The binder covers a surface made largely of β-strands on a DUF6265 domain-containing protein from Gammaproteobacteria. Aliphatic and aromatic side chains fill the middle of this surface, with polar and charged groups around them. The binder, a 67-residue miniprotein, meets it with its own strands and a helix. All structures and effects on binding described here come from computational prediction, and none has been measured in the laboratory.

The target sequence, which may be a single domain of the protein, is: MTKRKCGARSVTALLMMLSTLVTPQSHAQDLDWLVGCWESFENYSKEVWVKNPDGTLLGFSASIERNDIAFYELLYIREVGGVLTYTAHPSGQNPAVFVISDRDEQRLVFENPQHDYPQRIVYEREGDALTAAISLLNGGRRLSFTQESCR

The starting binder sequence is: MSTVEVEVVARLPDDESVSVRLKLTYDEETGRWSLEVEATGPSADALVRALESLHEAFAERLARRRR

Predicted structure:
Amino acid sequence: MTKRKCGARSVTALLMMLSTLVTPQSHAQDLDWLVGCWESFENYSKEVWVKNPDGTLLGFSASIERNDIAFYELLYIREVGGVLTYTAHPSGQNPAVFVISDRDEQRLVFENPQHDYPQRIVYEREGDALTAAISLLNGGRRLSFTQESCR
Amino acid sequence: MSTVEVEVVARLPDDESVSVRLKLTYDEETGRWSLEVEATGPSADALVRALESLHEAFAERLARRRR
Repeated sequence: MTKRKCGARSVTALLMMLSTLVTPQSHAQDLDWLVGCWESFENYSKEVWVKNPDGTLLGFSASIERNDIAFYELLYIREVGGVLTYTAHPSGQNPAVFVISDRDEQRLVFENPQHDYPQRIVYEREGDALTAAISLLNGGRRLSFTQESCR
Repeated sequence: MSTVEVEVVARLPDDESVSVRLKLTYDEETGRWSLEVEATGPSADALVRALESLHEAFAERLARRRR
């Protein structure tokens, strides 16, 4: 009687509550580790990420050369059709879209096999260091940039 | 004053609740610089449209500054 209901329904209710708790993947907090200002002294560059209330991340990257902006790039991370995507719009180029292919707590991998270069973009955070890396899908022509929080 | 500022604000003509502001500040004497980004909008699609219009405006402001 009560034990039958309790056993089956309690486990189901617990699973539903756990599912609700586990769905922090739908919370903007899953990408909060990327938000902020990042800089590379080696490349004279900065990259800023801000989060819109709907969870979209908006980014801007710029590098300075001879007291002027040498290069800049508009960036955004959003869901398109339920799939997390990375869009880069570099100065002087057409935008390119990359689709999520691997993800961990503080690591994102985006890929576009049809793009000339890069075909893979990786963001990974370790403590206060943010590494961005680009490459071909086979790992060739890899460039990696480690950034720290802006001062 | 040796501080150079480039500031661009994008708004959509059909949606005044969308705003993307980008500000770059550069101190020519120290070589230090800062980058500020602010964005407000009702949806990802609206923000993306505003960002794309800001991209064109920002490129134009940089071209004028370099002359």

Each variant is made from, and compared with, the parent sequence, meaning the best design up to that point. Mutations always refer to the binder.

With L62T/R65N, the binder likely ranks below the parent sequence. Both positions lie on the helix, where L62 rests against target I69 and Y72 and R65 forms a salt bridge with target D68. Threonine offers less nonpolar surface and asparagine has no charge, so either could loosen this part of the interface. The variant has no reliably modelled placement, and the two effects cannot be separated.

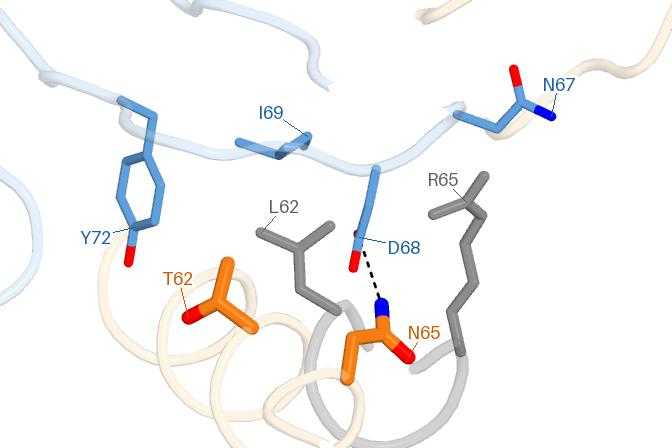
L62T/R65N near target D68, I69 and Y72, with old side chains in gray, new ones in orange and target residues in blue. In every panel, a dashed line is a polar contact in that particular model; some don't hold up in repeat predictions, and the text doesn't count them.

A39L/A44K is expected to weaken the complex. In the parent sequence, A39 on the third strand touches target L58, while A44 on the helix lies against target T56 and R78 and makes a backbone hydrogen bond to D54. Both replacements add bulk, and lysine brings a positive charge near the target's arginine. Crowding or repulsion is plausible, although the binding mode is too uncertain to show either.

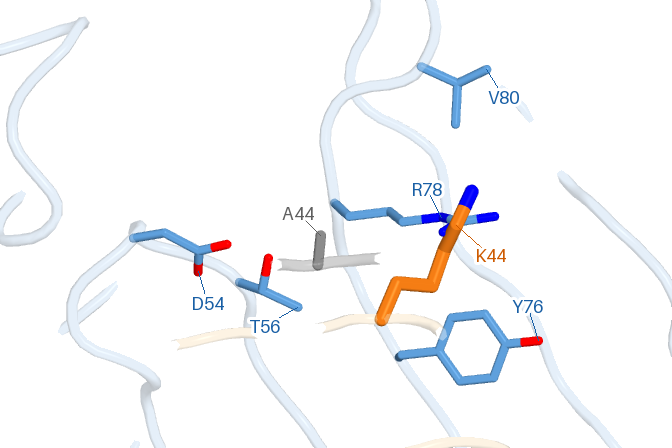
A44K near target D54, T56 and R78, with the variant laid onto the earlier design's pose.

When H55F is introduced, predicted binding is weakened. H55, on the helix, sits against target Y72, L74 and H89 and hydrogen-bonds to the backbone of H89. Phenylalanine keeps a flat ring but has no polar side-chain atoms, and the variant cannot be positioned with confidence. This suggests that the site suits the size or polarity of histidine better than a purely hydrophobic ring.

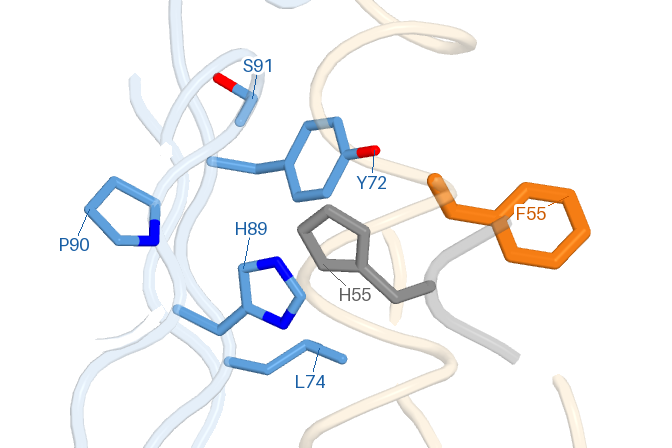
H55F near target Y72, L74 and H89, with the variant superimposed on the earlier design's pose.

Computed affinity following L24Q/A44R turns out lower. L24, on the second strand, normally lies against target I69, a nonpolar contact for which glutamine is poorly suited. Arginine at position 44 again puts a long cationic side chain beside target R78. No dependable arrangement of the complex emerges, and either mutation could be responsible.

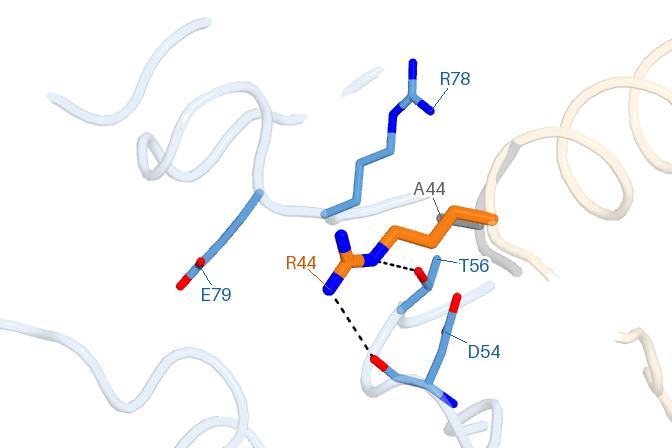
A44R beside target D54, T56 and R78.

A44V is examined next, and modelled binding is diminished by it. Valine is uncharged and only modestly larger than alanine, yet the binder no longer settles convincingly on the target. Charge therefore cannot be the whole difficulty at this position. The space beside target T56 and R78 is probably tight, and a β-branched residue is also less favorable in a helix.

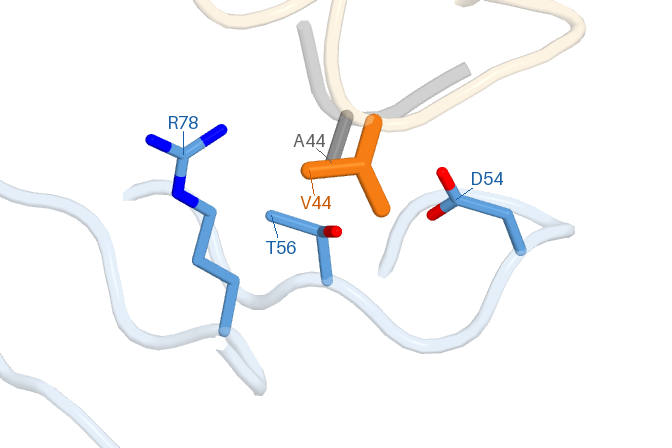
A44V with target D54, T56 and R78.

Modelling suggests that, upon W33I, the binder retains its affinity. W33, on the third strand, spreads across target S45, K46, A62 and I64. Isoleucine gives up A62 but keeps the others, along with the backbone hydrogen bond to K46, and binder L35 now also reaches K46. The large indole ring thus appears dispensable. With no clear gain, the parent sequence is kept.

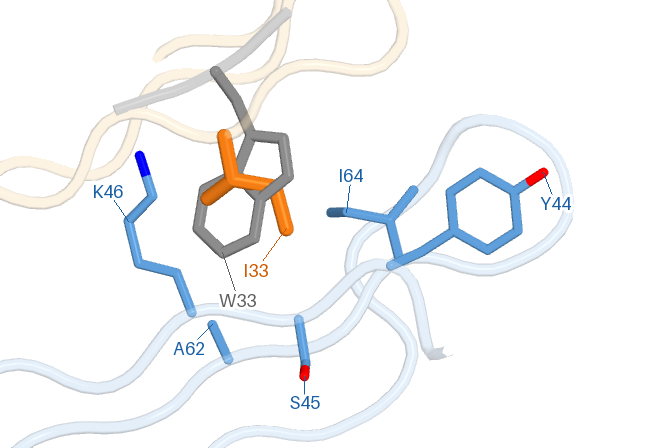
W33I near target S45, K46, A62 and I64.

With V37L, the binder likely ranks far above the parent sequence. Valine at this third-strand position contacts target V48 and V50. Leucine keeps both and extends to L58 and G59, while binder L35 gains a contact with target K46. The longer side chain probably fills hydrophobic space that valine leaves empty, including the room over a glycine. V37L is carried forward into the new parent sequence.

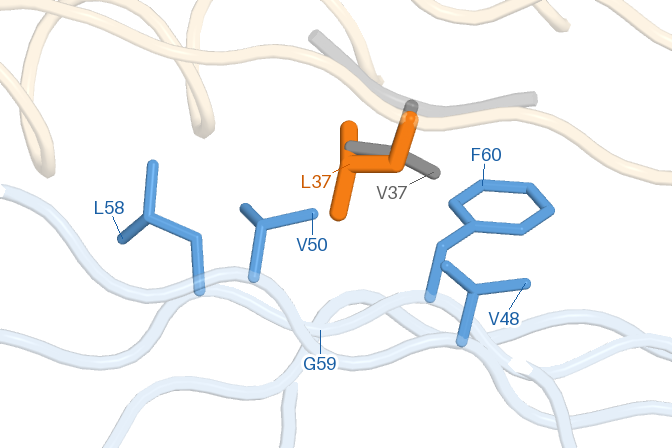
V37L among target V48, V50, L58 and G59.

L37G/F58Y is expected to weaken the complex greatly. Glycine removes the side chain that covers target V48, V50, L58 and G59, and makes the strand more flexible. On the helix, tyrosine adds a hydroxyl where F58 meets target F60 and Y72. The variant's position on the target is unresolved. Loss of the leucine is a natural explanation given the preceding result, but F58Y may contribute.

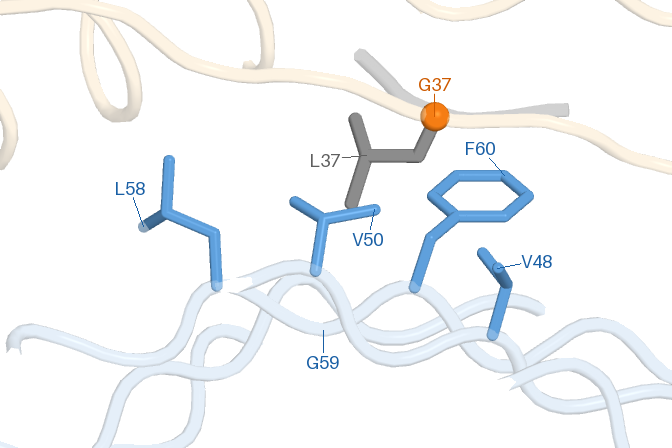
L37G near target V48, V50, L58 and G59.

When A44I is introduced, predicted binding falls sharply. Isoleucine retains the contacts of alanine and adds one with target L58, but the surrounding interface suffers. Binder G41 loses its backbone hydrogen bond to target N52, binder L47 leaves target T56, and binder V48 leaves target R78. The larger side chain appears to wedge this end of the helix away, so that a local gain costs more among its neighbors.

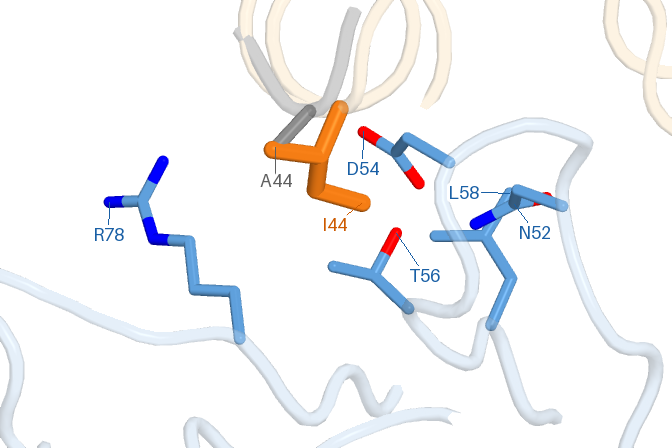
A44I with target N52, D54, T56, L58 and R78.

Computed affinity following L22S/G41V turns out much lower. L22, on the second strand, covers target F60, which a small polar serine would do poorly. G41 lies in the loop before the helix and hydrogen-bonds through its backbone to target N52, possibly in a conformation that valine cannot easily adopt. The prediction yields no trustworthy complex, leaving the share of each mutation open.

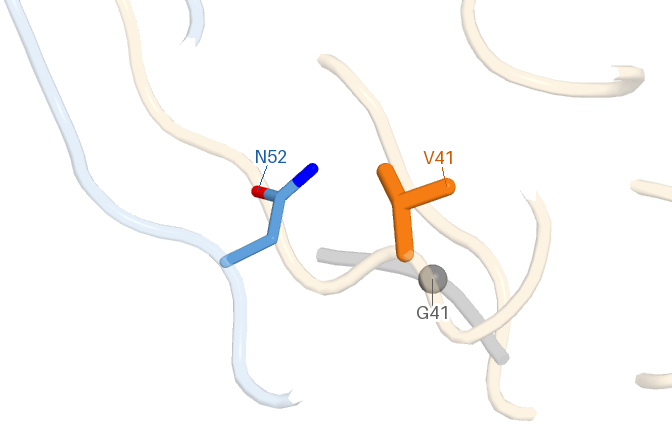
G41V next to target N52.

Here S2M is examined, and predicted binding is essentially unaffected by it. Position 2 lies on the first strand, and neither serine nor methionine makes a persistent contact with the target in this background. The added hydrophobic surface seems to go unused, and the mutation is not adopted.

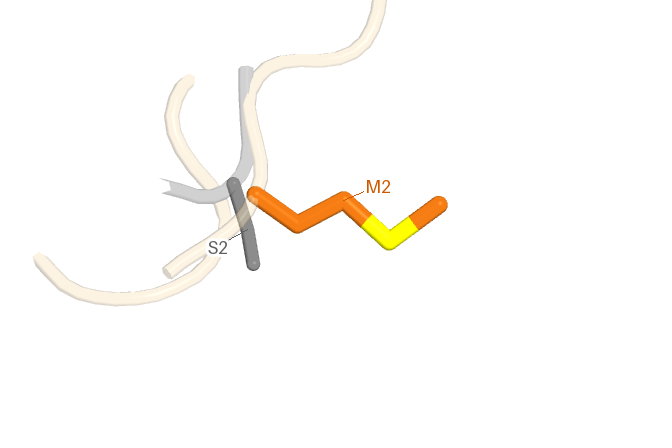
S2M, with no target residue close enough to be drawn.

Modelling suggests that, upon L22W, the binder loses much of its affinity. Tryptophan might in principle stack on target F60, the partner of the original leucine, but no well-defined binding mode is found. The rigid indole is probably too large for this space. Together with the earlier serine variant, this is consistent with a preference for a medium-sized hydrophobic residue.

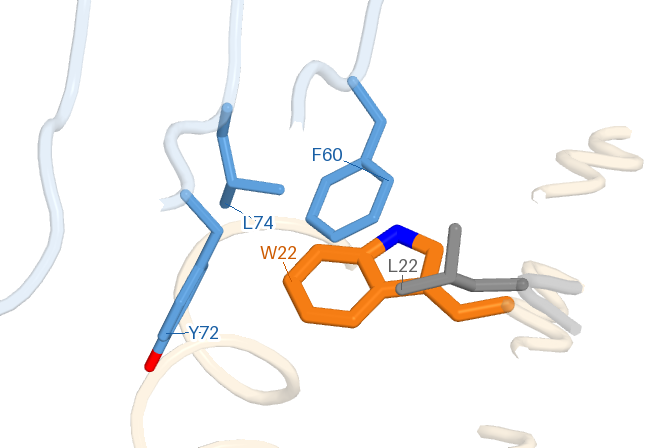
L22W near target F60, Y72 and L74.

With W33N/T40S, the binder likely ranks alongside the parent sequence, which is retained. Asparagine keeps only the contact with target I64 and the backbone hydrogen bond to K46, while third-strand position 40 merely grazes target N52 before and after. Other contacts are exchanged: binder L24 reaches target I64 and binder H55 gains a hydrogen bond to target Y72, whereas binder Y26 loses its hydrogen bond to target N67 and binder R66 its bonds to target D68 and I69. As with isoleucine, position 33 seems to contribute mainly through its backbone.

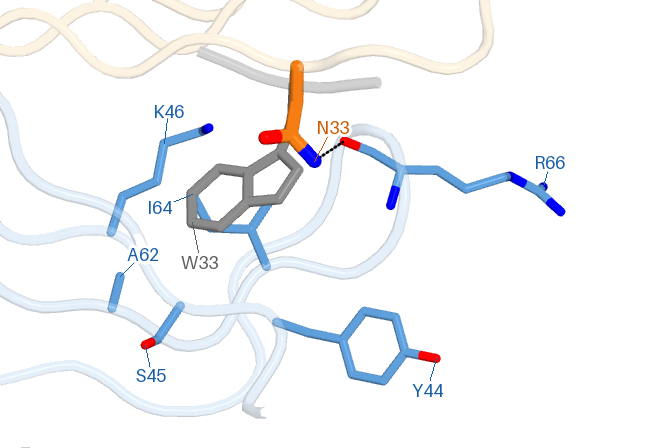
W33N near target S45, K46, A62 and I64.

A44L/H55N is expected to weaken the complex severely. Leucine additionally reaches target L58 and Y76, but binder G41 again loses its bond to target N52, and binder L47 separates from target N52 and T56. Asparagine at position 55 keeps only target L74, giving up Y72 and H89, including the hydrogen bond to the H89 backbone. The first pattern echoes A44I and the second suggests that polarity alone cannot replace the histidine ring, though neither mutation is isolated here.

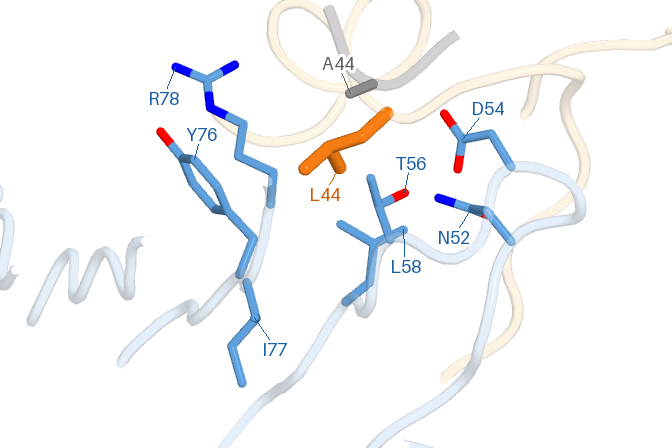
A44L among target N52, T56, L58, Y76 and R78.

When S43N/A44S is introduced, predicted binding is improved. Loop position 43 only brushes target D54 with either side chain, and S44 preserves the contacts of alanine with target D54, T56 and R78. The contacts therefore do not explain the gain. Serine is small and may suit these polar surroundings, and asparagine may stabilize the entry into the helix, but neither can be credited alone. Both mutations join the parent sequence.

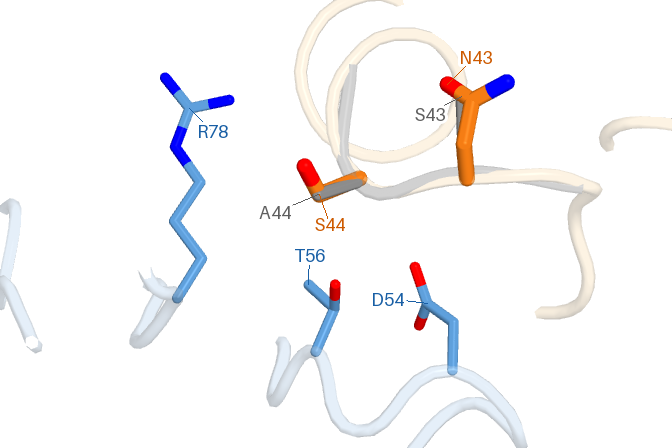
S43N/A44S beside target D54, T56 and R78.

Computed affinity following L24Y/R66Q turns out far lower. Tyrosine keeps target I69 and adds I64, but binder Y26 loses I64, and binder E52 loses its hydrogen bond to target Y76. Near the end of the helix, glutamine gives up the salt bridge from R66 to target D68 and the hydrogen bond to the I69 backbone. Those R66 bonds also disappear in W33N/T40S without a predicted penalty, so crowding by the tyrosine may be part of the cause.

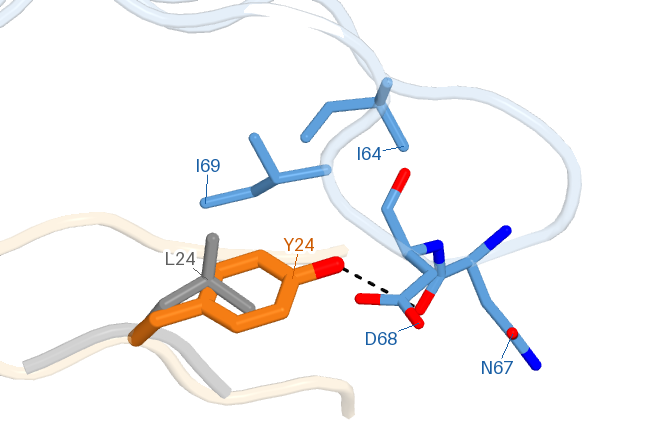
L24Y near target I64, N67, D68 and I69.

Here S2M/Y26L is examined, and modelled binding is enhanced by it. On the second strand, leucine keeps the contacts of tyrosine with target I64 and N67 but loses the hydrogen bond to N67, which instead bonds to the backbone of binder E28. M2 now rests on target I69. Since S2M alone has no clear effect in an earlier parent sequence, the smaller residue at position 26 may allow this edge to settle and the methionine to engage. Both mutations are kept.

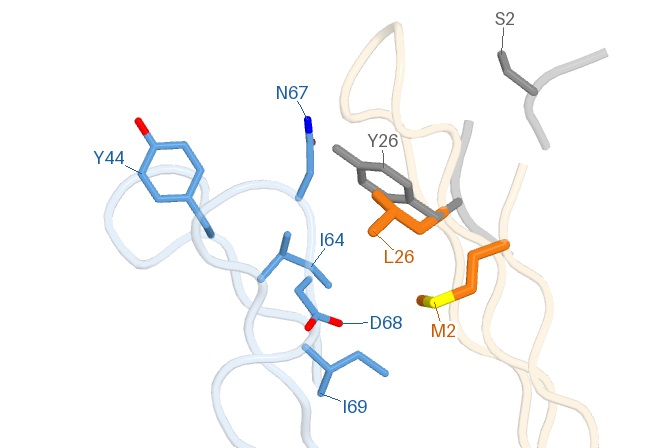
S2M/Y26L near target I64, N67 and I69.

The best design overall thus carries S2M/Y26L/V37L/S43N/A44S. It has a confidently modelled interface and is predicted to bind far better than the starting design.

Its sequence is: MMTVEVEVVARLPDDESVSVRLKLTLDEETGRWSLELEATGPNSDALVRALESLHEAFAERLARRRR

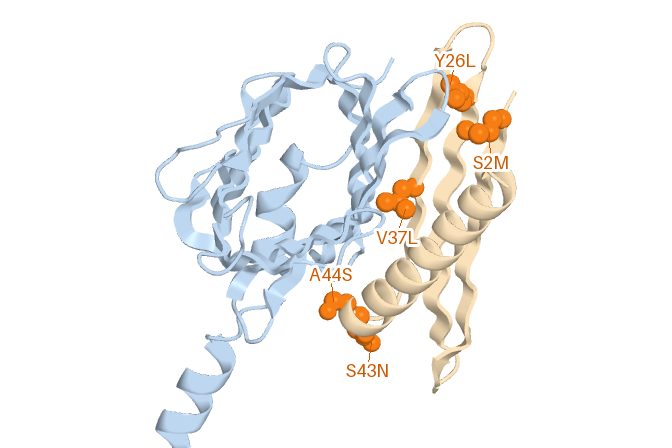
The final complex, with the target in pale blue, the binder in pale orange and side chains that differ from the start as orange spheres.

For this target, the predictions favor hydrophobic side chains closely matched to the available space. The clearest case is leucine at binder position 37, over target V48, V50, L58 and G59, with leucine at position 22 against target F60. Binder L35, L47, L51, F58 and L62 complete the nonpolar surface, although none is tested alone. At the edge formed by target I64 and I69, the favored combination is binder M2, L24 and L26. Histidine is preferred at position 55, against target Y72, L74 and H89, and position 44 is best kept small, as alanine or as serine paired with N43. Position 33 tolerates quite different side chains while its backbone bonds to target K46.

The favored design also retains the backbone hydrogen bond from binder G41 to target N52, hydrogen bonds from binder E52 to target Y76 and H89, and salt bridges from binder D45 and R66 to target R78 and D68, respectively. The predictions argue against branched or long side chains at position 44, tryptophan at 22 and phenylalanine at 55 and, less directly, against stripping hydrophobic surface from positions 22, 24, 37 and 62.